# Editing a minibinder against SWIM domain containing-Srs2 interacting protein 1

Target, from Schizosaccharomyces: MENETENQYTKDKDQNDLSNKETTPPSLSFQESTEGDFSELNSDTAVRKPFTKIRPILSDLFSTLEENINIAKLDAARESRELHLNELLLSDSSIGDIWLGLSFLFHNTWHSAMALMDSNVLYPMNPSYHLWECTLETGKVIHLNLHVWHCNCPQFTYNAFKNPSTFSQEKYPKKWDRWGGGCVSPHPPYCAHLLAASLYAACRSVPF

Starting binder, 71 residues: MYLDDEYEEYLDEFLEEYPDEFGIDDEIEEEVRELFNYIRENFFFDDGHISEEDFIRVARVMVPAIVKVFR

Predicted starting complex, target first:
């Protein structure tokens, strides 16, 4: 069992085996079917098909939240009752469960988003609720756009840089995507401002 | 790194106790596991830890959403 020696000496190969698309050398017998390389392909790691469904899942959660709130608001209006978000969170499990799950999922960012919402410093700038401003205590104004999916705050910038988008993708339908907007990444970066604005937009039909 | 083994146990237990409630069949189970791997890598590490109770609350929201998205 002493063959440890051999590998040690590997040449730098490793580095270029990276799936070089190789082009292709047709030796490609590619159809090749066969195997050889296939063991490497086996590294199916490639197959790790990147998980690309988080964005539609979050978009669905925010859309469902908005829809359920709108239904509850219509029901209350038919009975001439006022309805506030805090009441819904306690009395309607279809709304409260989504709210609670998002709170655990986003955790610290959720806390910051709630603080923004409680301070009433986040303000929609247009009727479609995709342009927002947040006024800081210093008087500086943070600008957000939910359709382009951008915020000019430092948190968003850091998160966008940490995972730079490296490929152009076919675009998603931007206008109705409640999470990620027109961002081309399957993992849109975010910040407390974008989270708070997304929640405000979903809950806009009832007072907070 | 944090609680990796516990996270997998929480997921296994969730999938054993609740699959009928959420309509999870073999095809969807794989998507659910991929979702929770993504969540572990991208969301829960904001503060680094999740309890089993919190895991279940997140799962009860996220699993129906992925079942719906998977179709």
């Amino acid at each position: 069992m002493e063959n440890e020696t051999e590998n040690q000496y590997t040449k730098d190969k490793d580095q270029n085996d990276l799936s070089n698309k190789e082009t292709t050398p047709p030796s490609l017998s590619f159809q090749e079917s066969t195997e050889g390389d296939f063991s490497e392909l086996n590294s199916d790691t490639a197959v790790r098909k990147p998980f690309t469904k988080i964005r539609p899942i979050l978009s669905d959660l925010f859309s469902t939240l908005e829809e359920n709130i709108n239904i509850a608001k219509l029901d209350a209006a038919r009975e001439s009752r006022e309805l506030h978000l805090n009441e819904l969170l306690l009395s309607d499990s279809s709304i409260g469960d989504i709210w609670l799950g998002l709170s655990f999922l986003f955790h610290n960012t959720w806390h910051s988003a709630m603080a923004l919402m409680d301070s009433n410093v986040l303000y929609p700038m247009n009727p479609s609720y995709h342009l927002w401003e947040c006024t800081l205590e210093t008087g500086k104004v943070i600008h957000l756009n939910l359709h382009v999916w951008h915020c000019n705050c430092p948190q968003f910038t850091y998160n966008a840089f940490k995972n730079p988008s490296t490929f152009s993708q076919e675009k998603y339908p931007k206008k109705w995507d409640r999470w990620g907007g027109g961002c081309v990444s399957p993992h849109p970066p975010y910040c407390a401002h974008l989270l708070a604005a997304s929640l405000y937009a979903a809950c806009r039909s009832v007072p907070f | 790194m944090y609680l990796d083994d516990e996270y997998e146990e929480y997921l296994d237990e969730f999938l054993e106790e609740y699959p009928d409630e959420f309509g999870i069949d073999d095809e969807i189970e794989e998507e659910v596991r991929e979702l929770f791997n993504y969540i572990r890598e991208n969301f829960f590490f904001d503060d680094g830890h999740i309890s089993e109770e919190d895991f279940i609350r997140v799962a009860r929201v996220m699993v129906p959403a992925i079942v719906k998205v998977f179709r």

The site is a largely hydrophobic surface that includes the target's Phe51, Ile54, Ile57, Leu61, Leu100, Phe104 and Leu105. The binder covers it with helices 2 and 3, and its Glu31 and Lys68 form salt bridges with target Lys53 and Asp60, respectively. All structures and binding outcomes here are computational estimates, not measurements. Each trial is compared with the baseline, the best design up to that point.

## Trial 1

What happens when p.Val61Lys puts a charge on helix 3?

Prediction: Modelled binding is much weaker, and the edit is dropped. Valine nestles against target Leu61, Ile98 and Gly101, whereas lysine lies against Asp97 and Ile98. Other contacts rearrange, with binder Met62 leaving target Ile57 and binder Ile66 leaving target Phe51. A long, charged side chain probably fits poorly in this tight, nonpolar spot.

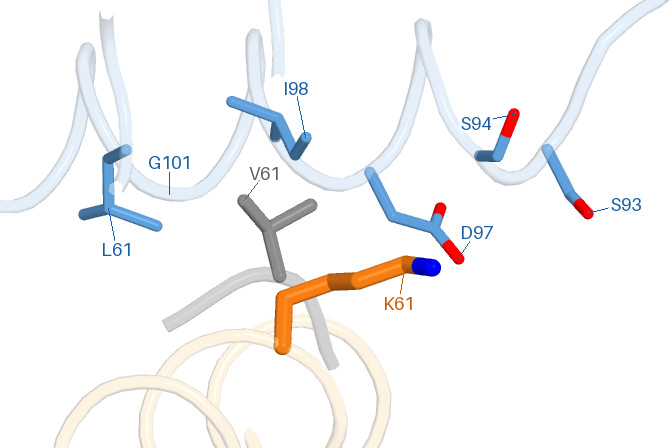
The p.Val61Lys edit, with the old side chain gray, the new one orange, and target residues including Leu61, Asp97, Ile98 and Gly101 blue. Here and below, any dashes link polar atoms that lie close in one sampled model; some don't hold up in repeat predictions, and the text doesn't count them.

## Trial 2

How does p.Ile66Phe, a larger hydrophobic residue on helix 3, fare?

Prediction: Expected affinity is about the same, so isoleucine stays. The ring keeps the contacts with target Phe51 and Ile57 and also reaches Lys53. There seems to be room for extra bulk, but little reward.

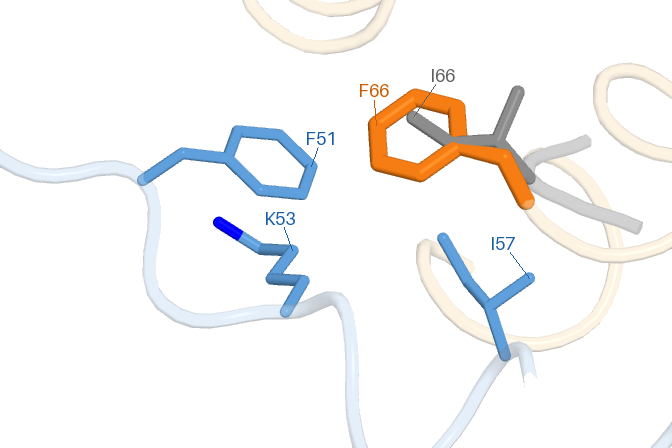
The p.Ile66Phe edit beside target Phe51, Lys53 and Ile57.

## Trial 3

What follows when p.Phe43Gly removes a ring from helix 2?

Prediction: The edit is predicted to be tolerated, though it is not adopted. Phenylalanine contacts target Ile54, Leu105, Phe106 and Tyr190, while glycine only grazes His107. The binder resettles, losing its hydrogen bond to target His187 but bringing its Phe44 and Ile50 against target Phe104, which may compensate.

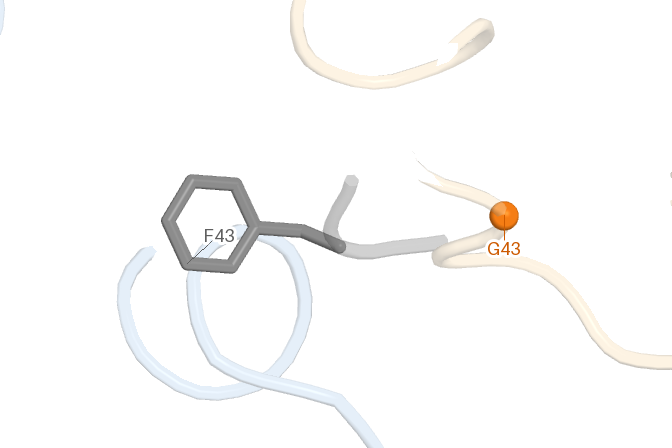
The p.Phe43Gly edit, with the old binder overlaid on the new pose.

## Trial 4

Does it matter if p.Arg57Ile trades a charge on helix 3 for a branched hydrocarbon?

Prediction: The edit is expected to enhance affinity, and it joins the baseline. Both side chains rest on target Leu100 and Phe104, so the partners are unchanged. Isoleucine plausibly suits these nonpolar neighbors better, covering them without a charged group and with less flexibility to lose.

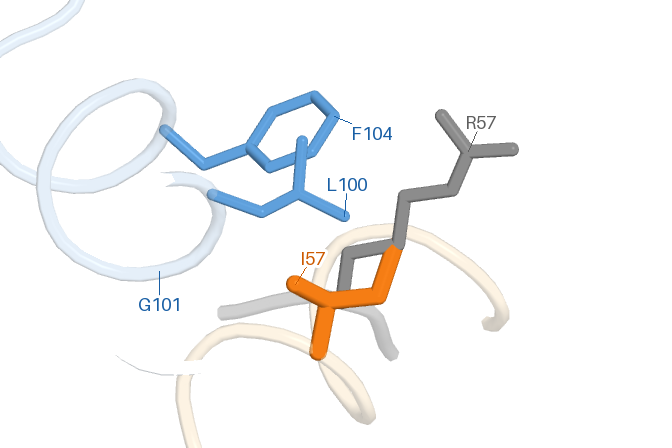
The p.Arg57Ile edit with target Leu100, Gly101 and Phe104.

## Trial 5

What does trimming a helix 2 side chain with p.Ile39Val do?

Prediction: Computed binding hardly changes, and the baseline stands. Valine still reaches target Leu105, although the binder moves and its Met62 loses touch with target Ile57. Either branched residue appears adequate.

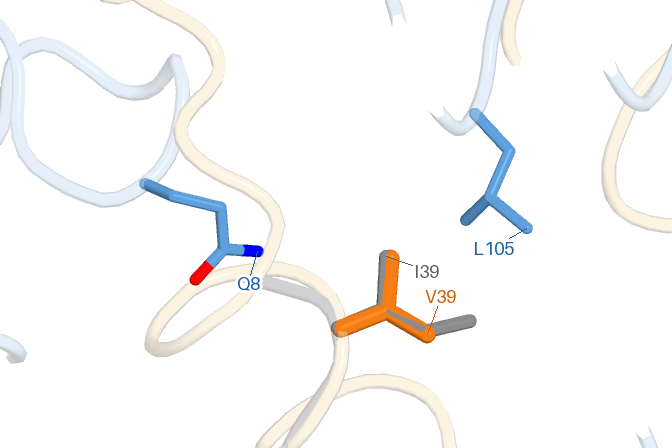
The p.Ile39Val edit near target Gln8 and Leu105, with the old binder superimposed on the new pose.

## Trial 6

How does a charge reversal on helix 2, p.Glu41Arg, turn out?

Prediction: It is predicted to be neutral and is set aside. Glutamate has no consistent target partner, while arginine comes near the similarly positive target Arg48. Elsewhere, binder Val61 gains contact with target Asp97. Any repulsion seems too mild to matter.

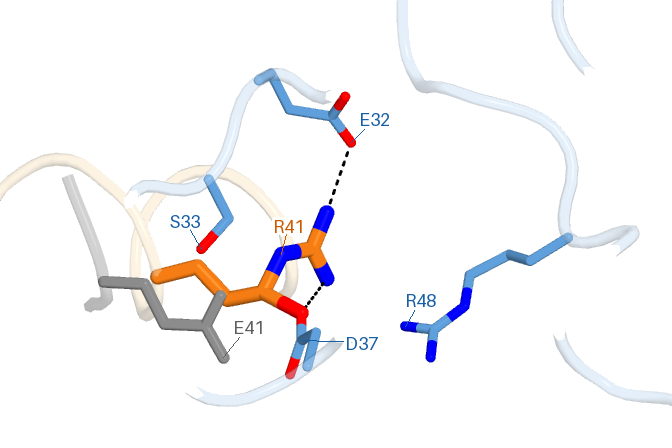
The p.Glu41Arg edit among target Glu32, Ser33, Asp37 and Arg48.

## Trial 7

What if p.Glu34Asp shortens an acidic side chain on helix 2?

Prediction: Affinity is expected to hold steady, and glutamate remains. Both residues lean on target Phe51, suggesting that this contact does not depend on the extra methylene group.

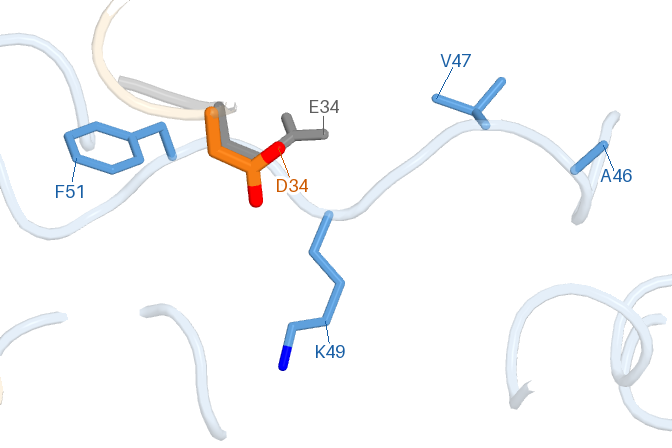
The p.Glu34Asp edit with target Ala46, Val47, Lys49 and Phe51.

## Trial 8

What comes of making a binder loop residue hydrophobic with p.Asp46Ile?

Prediction: Modelled binding matches the baseline, which is kept. Isoleucine sits against target His107 as aspartate does, apparently finding no further nonpolar surface to cover.

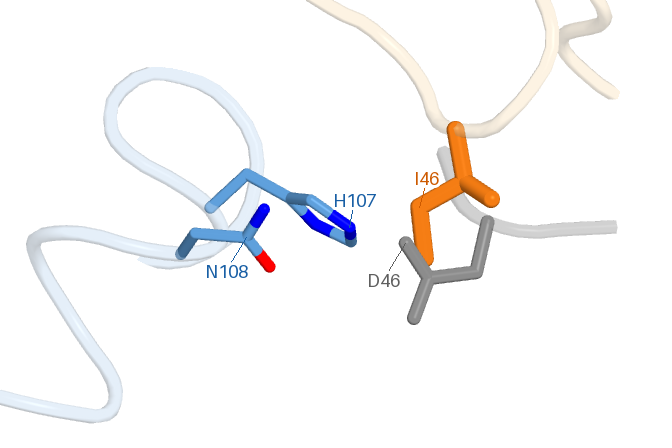
The p.Asp46Ile edit beside target His107 and Asn108.

## Trial 9

How does a small polar residue, p.Asp46Ser, do at the same position?

Prediction: Serine is predicted to be tolerated, but is not carried forward. The contact with target His107 disappears and nothing lasting replaces it, which implies that it contributes little.

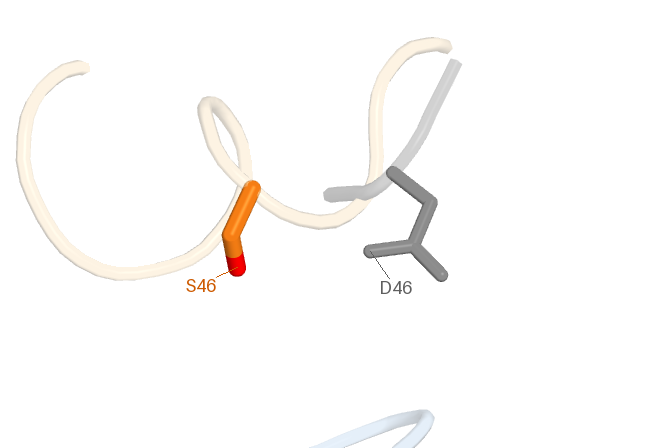
The p.Asp46Ser edit, with the old binder laid over the new pose.

## Trial 10

And what if p.Asp46Glu keeps the charge but extends its reach?

Prediction: Expected affinity is again similar, so aspartate stays. Glutamate retains the contact with target His107 and adds a salt bridge to Lys11. Exposed ion pairs often yield little because water competes for both charges, and that may apply here.

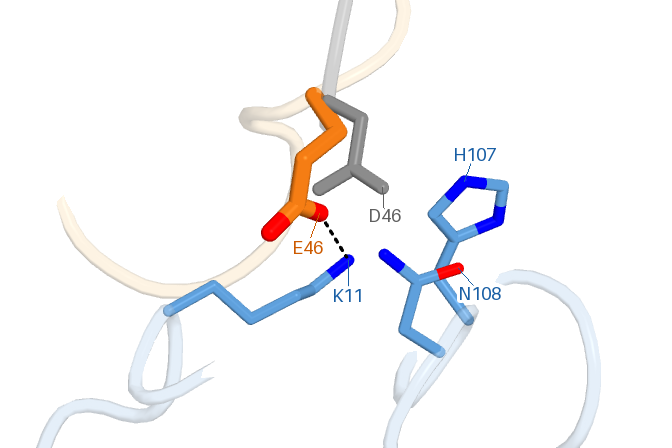
The p.Asp46Glu edit with target Lys11, His107 and Asn108.

## Trial 11

What is the effect of exchanging rings on helix 2 with p.Tyr38His?

Prediction: Computed binding is essentially unchanged, and tyrosine is retained. Histidine touches the same target residues, Phe51, Ile54 and His187, but lacks tyrosine's hydrogen bond to His187. That bond therefore looks dispensable.

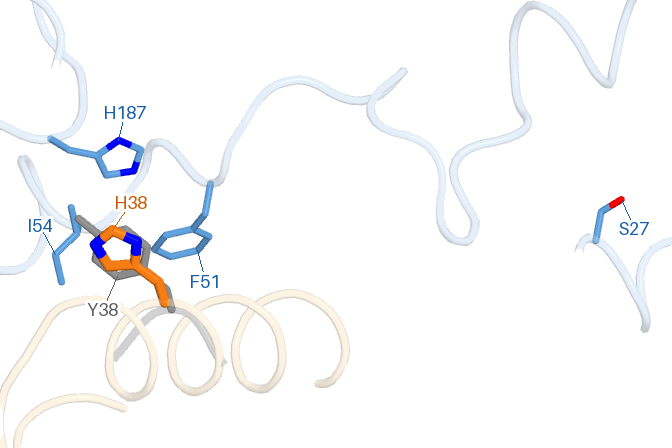
The p.Tyr38His edit among target Ser27, Phe51, Ile54 and His187.

## Trial 12

Does p.Phe45Leu in the binder's loop make a difference?

Prediction: No appreciable change in affinity is expected, and the baseline stands. Phenylalanine only brushes target Phe104, and leucine is just as lightly engaged with target His107. Neither seems to support much of the interface.

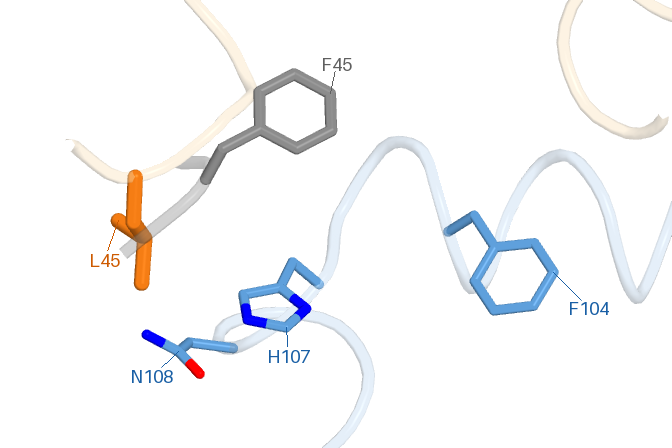
The p.Phe45Leu edit near target Phe104, His107 and Asn108.

## Trial 13

What happens when p.Glu34Met replaces a helix 2 acid with a flexible nonpolar chain?

Prediction: The edit is predicted to be tolerated without benefit, and is left out. The binder repositions, and methionine meets target Lys49 as well as the original partner, Phe51. Since glutamate, aspartate and methionine perform alike, charge appears unimportant here.

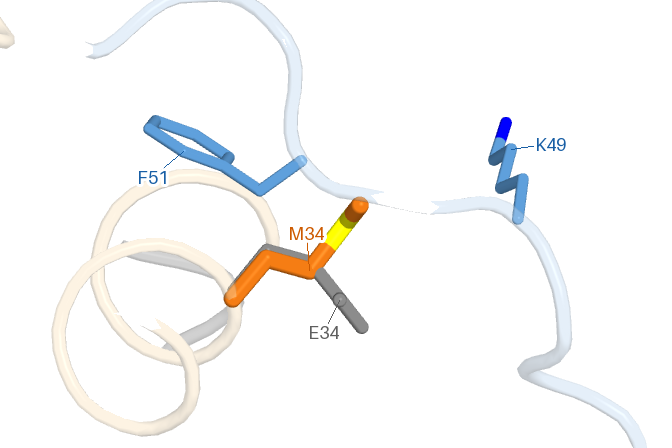
The p.Glu34Met edit beside target Lys49 and Phe51, with the old binder overlaid on the new pose.

## Trial 14

How does a charge reversal in the loop, p.Asp47Arg, turn out?

Prediction: It is predicted to be advantageous and becomes part of the baseline. Aspartate has no stable contact with the target. With arginine, the binder adjusts its placement, and the new side chain lies along target His107 and hydrogen-bonds to the backbone of Phe104 and Leu105. These sit near the end of a target helix, where free carbonyl oxygens would suit a long, positive hydrogen-bond donor.

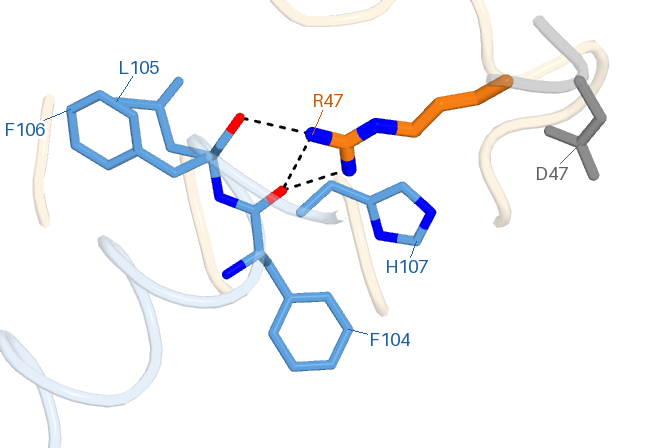
The p.Asp47Arg edit with target Phe104, Leu105, Phe106 and His107.

## Trial 15

What does swapping basic residues on helix 3 with p.Lys68Arg do?

Prediction: Modelled affinity stays level, so lysine remains. Arginine preserves both the packing and the salt bridge with target Asp60, while binder Asn42 picks up a contact with target His187. Either positive side chain seems to serve.

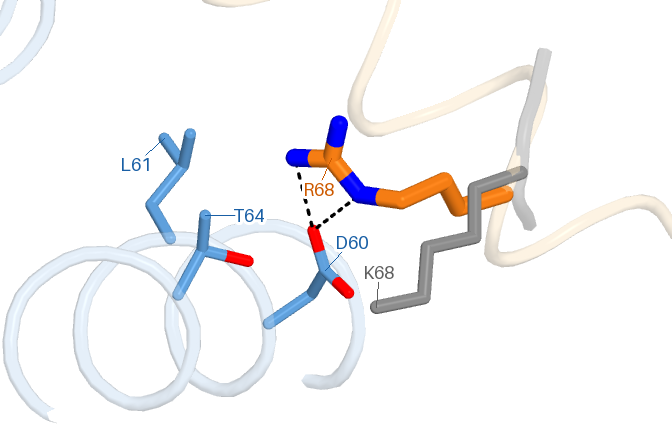
The p.Lys68Arg edit beside target Asp60, Leu61 and Thr64.

## Trial 16

What if p.Phe44Tyr adds a hydroxyl to a ring in the loop?

Prediction: The edit is expected to reduce affinity and is rejected. Both rings make only glancing contact with target Phe104 and Leu105, but binder Arg47 loses its hydrogen bond to the target's Leu105 backbone. The cost may be indirect, with the hydroxyl disturbing how that arginine sits.

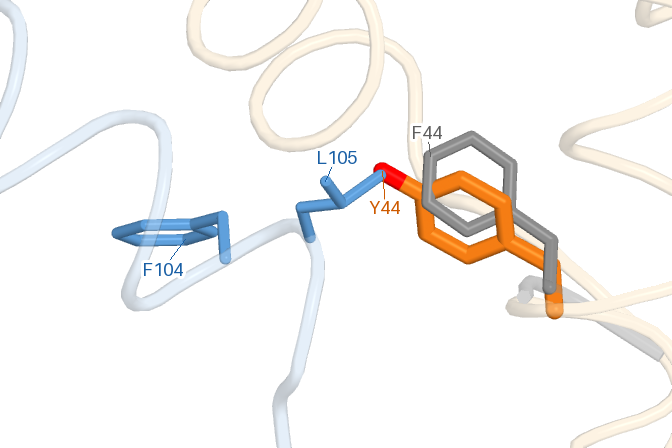
The p.Phe44Tyr edit near target Phe104 and Leu105.

## Trial 17

How does adding a hydroxyl on helix 3 with p.Ala65Ser fare?

Prediction: Computed binding is comparable, and alanine is kept. Serine maintains the contact with target Leu61 and adds hydrogen bonds to target Asp60 and the backbone of target Ile57. These may only repay the cost of taking the hydroxyl out of water.

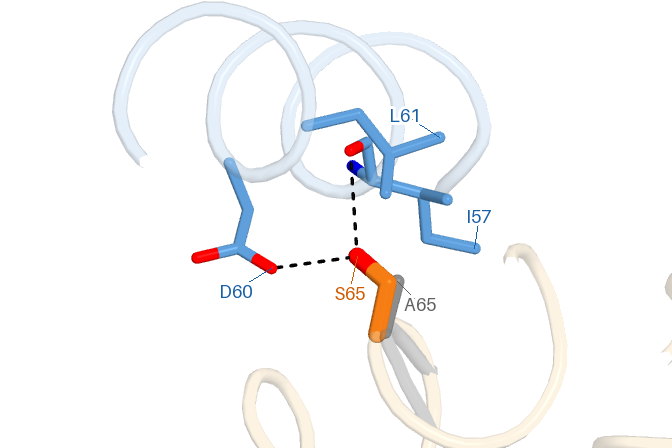
The p.Ala65Ser edit with target Ile57, Asp60 and Leu61, with the old binder superimposed on the new pose.

## Which design comes out best?

The best design carries p.Arg57Ile and p.Asp47Arg. Its predicted binding is much stronger than the starting design's, and its interface is modelled with confidence.

Final binder: MYLDDEYEEYLDEFLEEYPDEFGIDDEIEEEVRELFNYIRENFFFDRGHISEEDFIIVARVMVPAIVKVFR

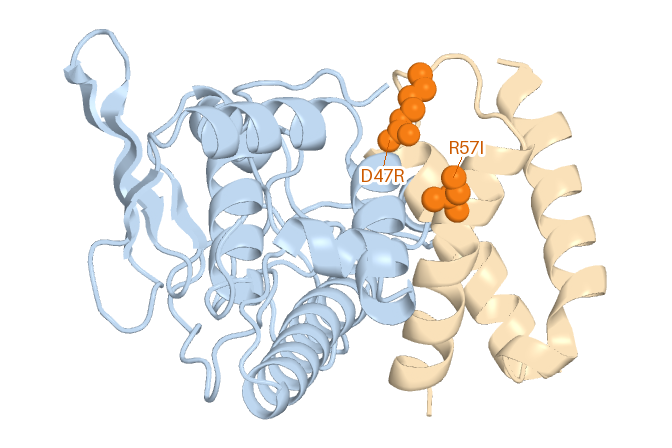
The final complex, with the target pale blue, the binder pale orange, and the side chains from p.Asp47Arg and p.Arg57Ile as orange spheres.

## What does this target want from a binder?

The predictions favor nonpolar side chains on helix 3, notably isoleucine at binder position 57 against target Leu100 and Phe104, and a compact valine at 61 against target Leu61, Ile98 and Gly101. In the binder's loop, they favor arginine at 47, reaching the target backbone at Phe104 and Leu105, with phenylalanine at 44.

Binder Leu35, Tyr38, Ile39, Phe43, Val58, Met62, Ala65, Ile66 and Val69 extend the hydrophobic face, flanked by salt bridges from Glu31 and a basic residue at 68. Positions 38, 39, 65 and 66 accept modest changes, and 43 even accepts glycine, while 31, 35, 58, 62 and 69 are untested.

The models argue against lysine at binder position 61 and, with Arg47 present, tyrosine at 44. They also caution against assuming that every new interaction helps: neither a salt bridge from position 46 nor hydrogen bonds from 65 raise predicted affinity.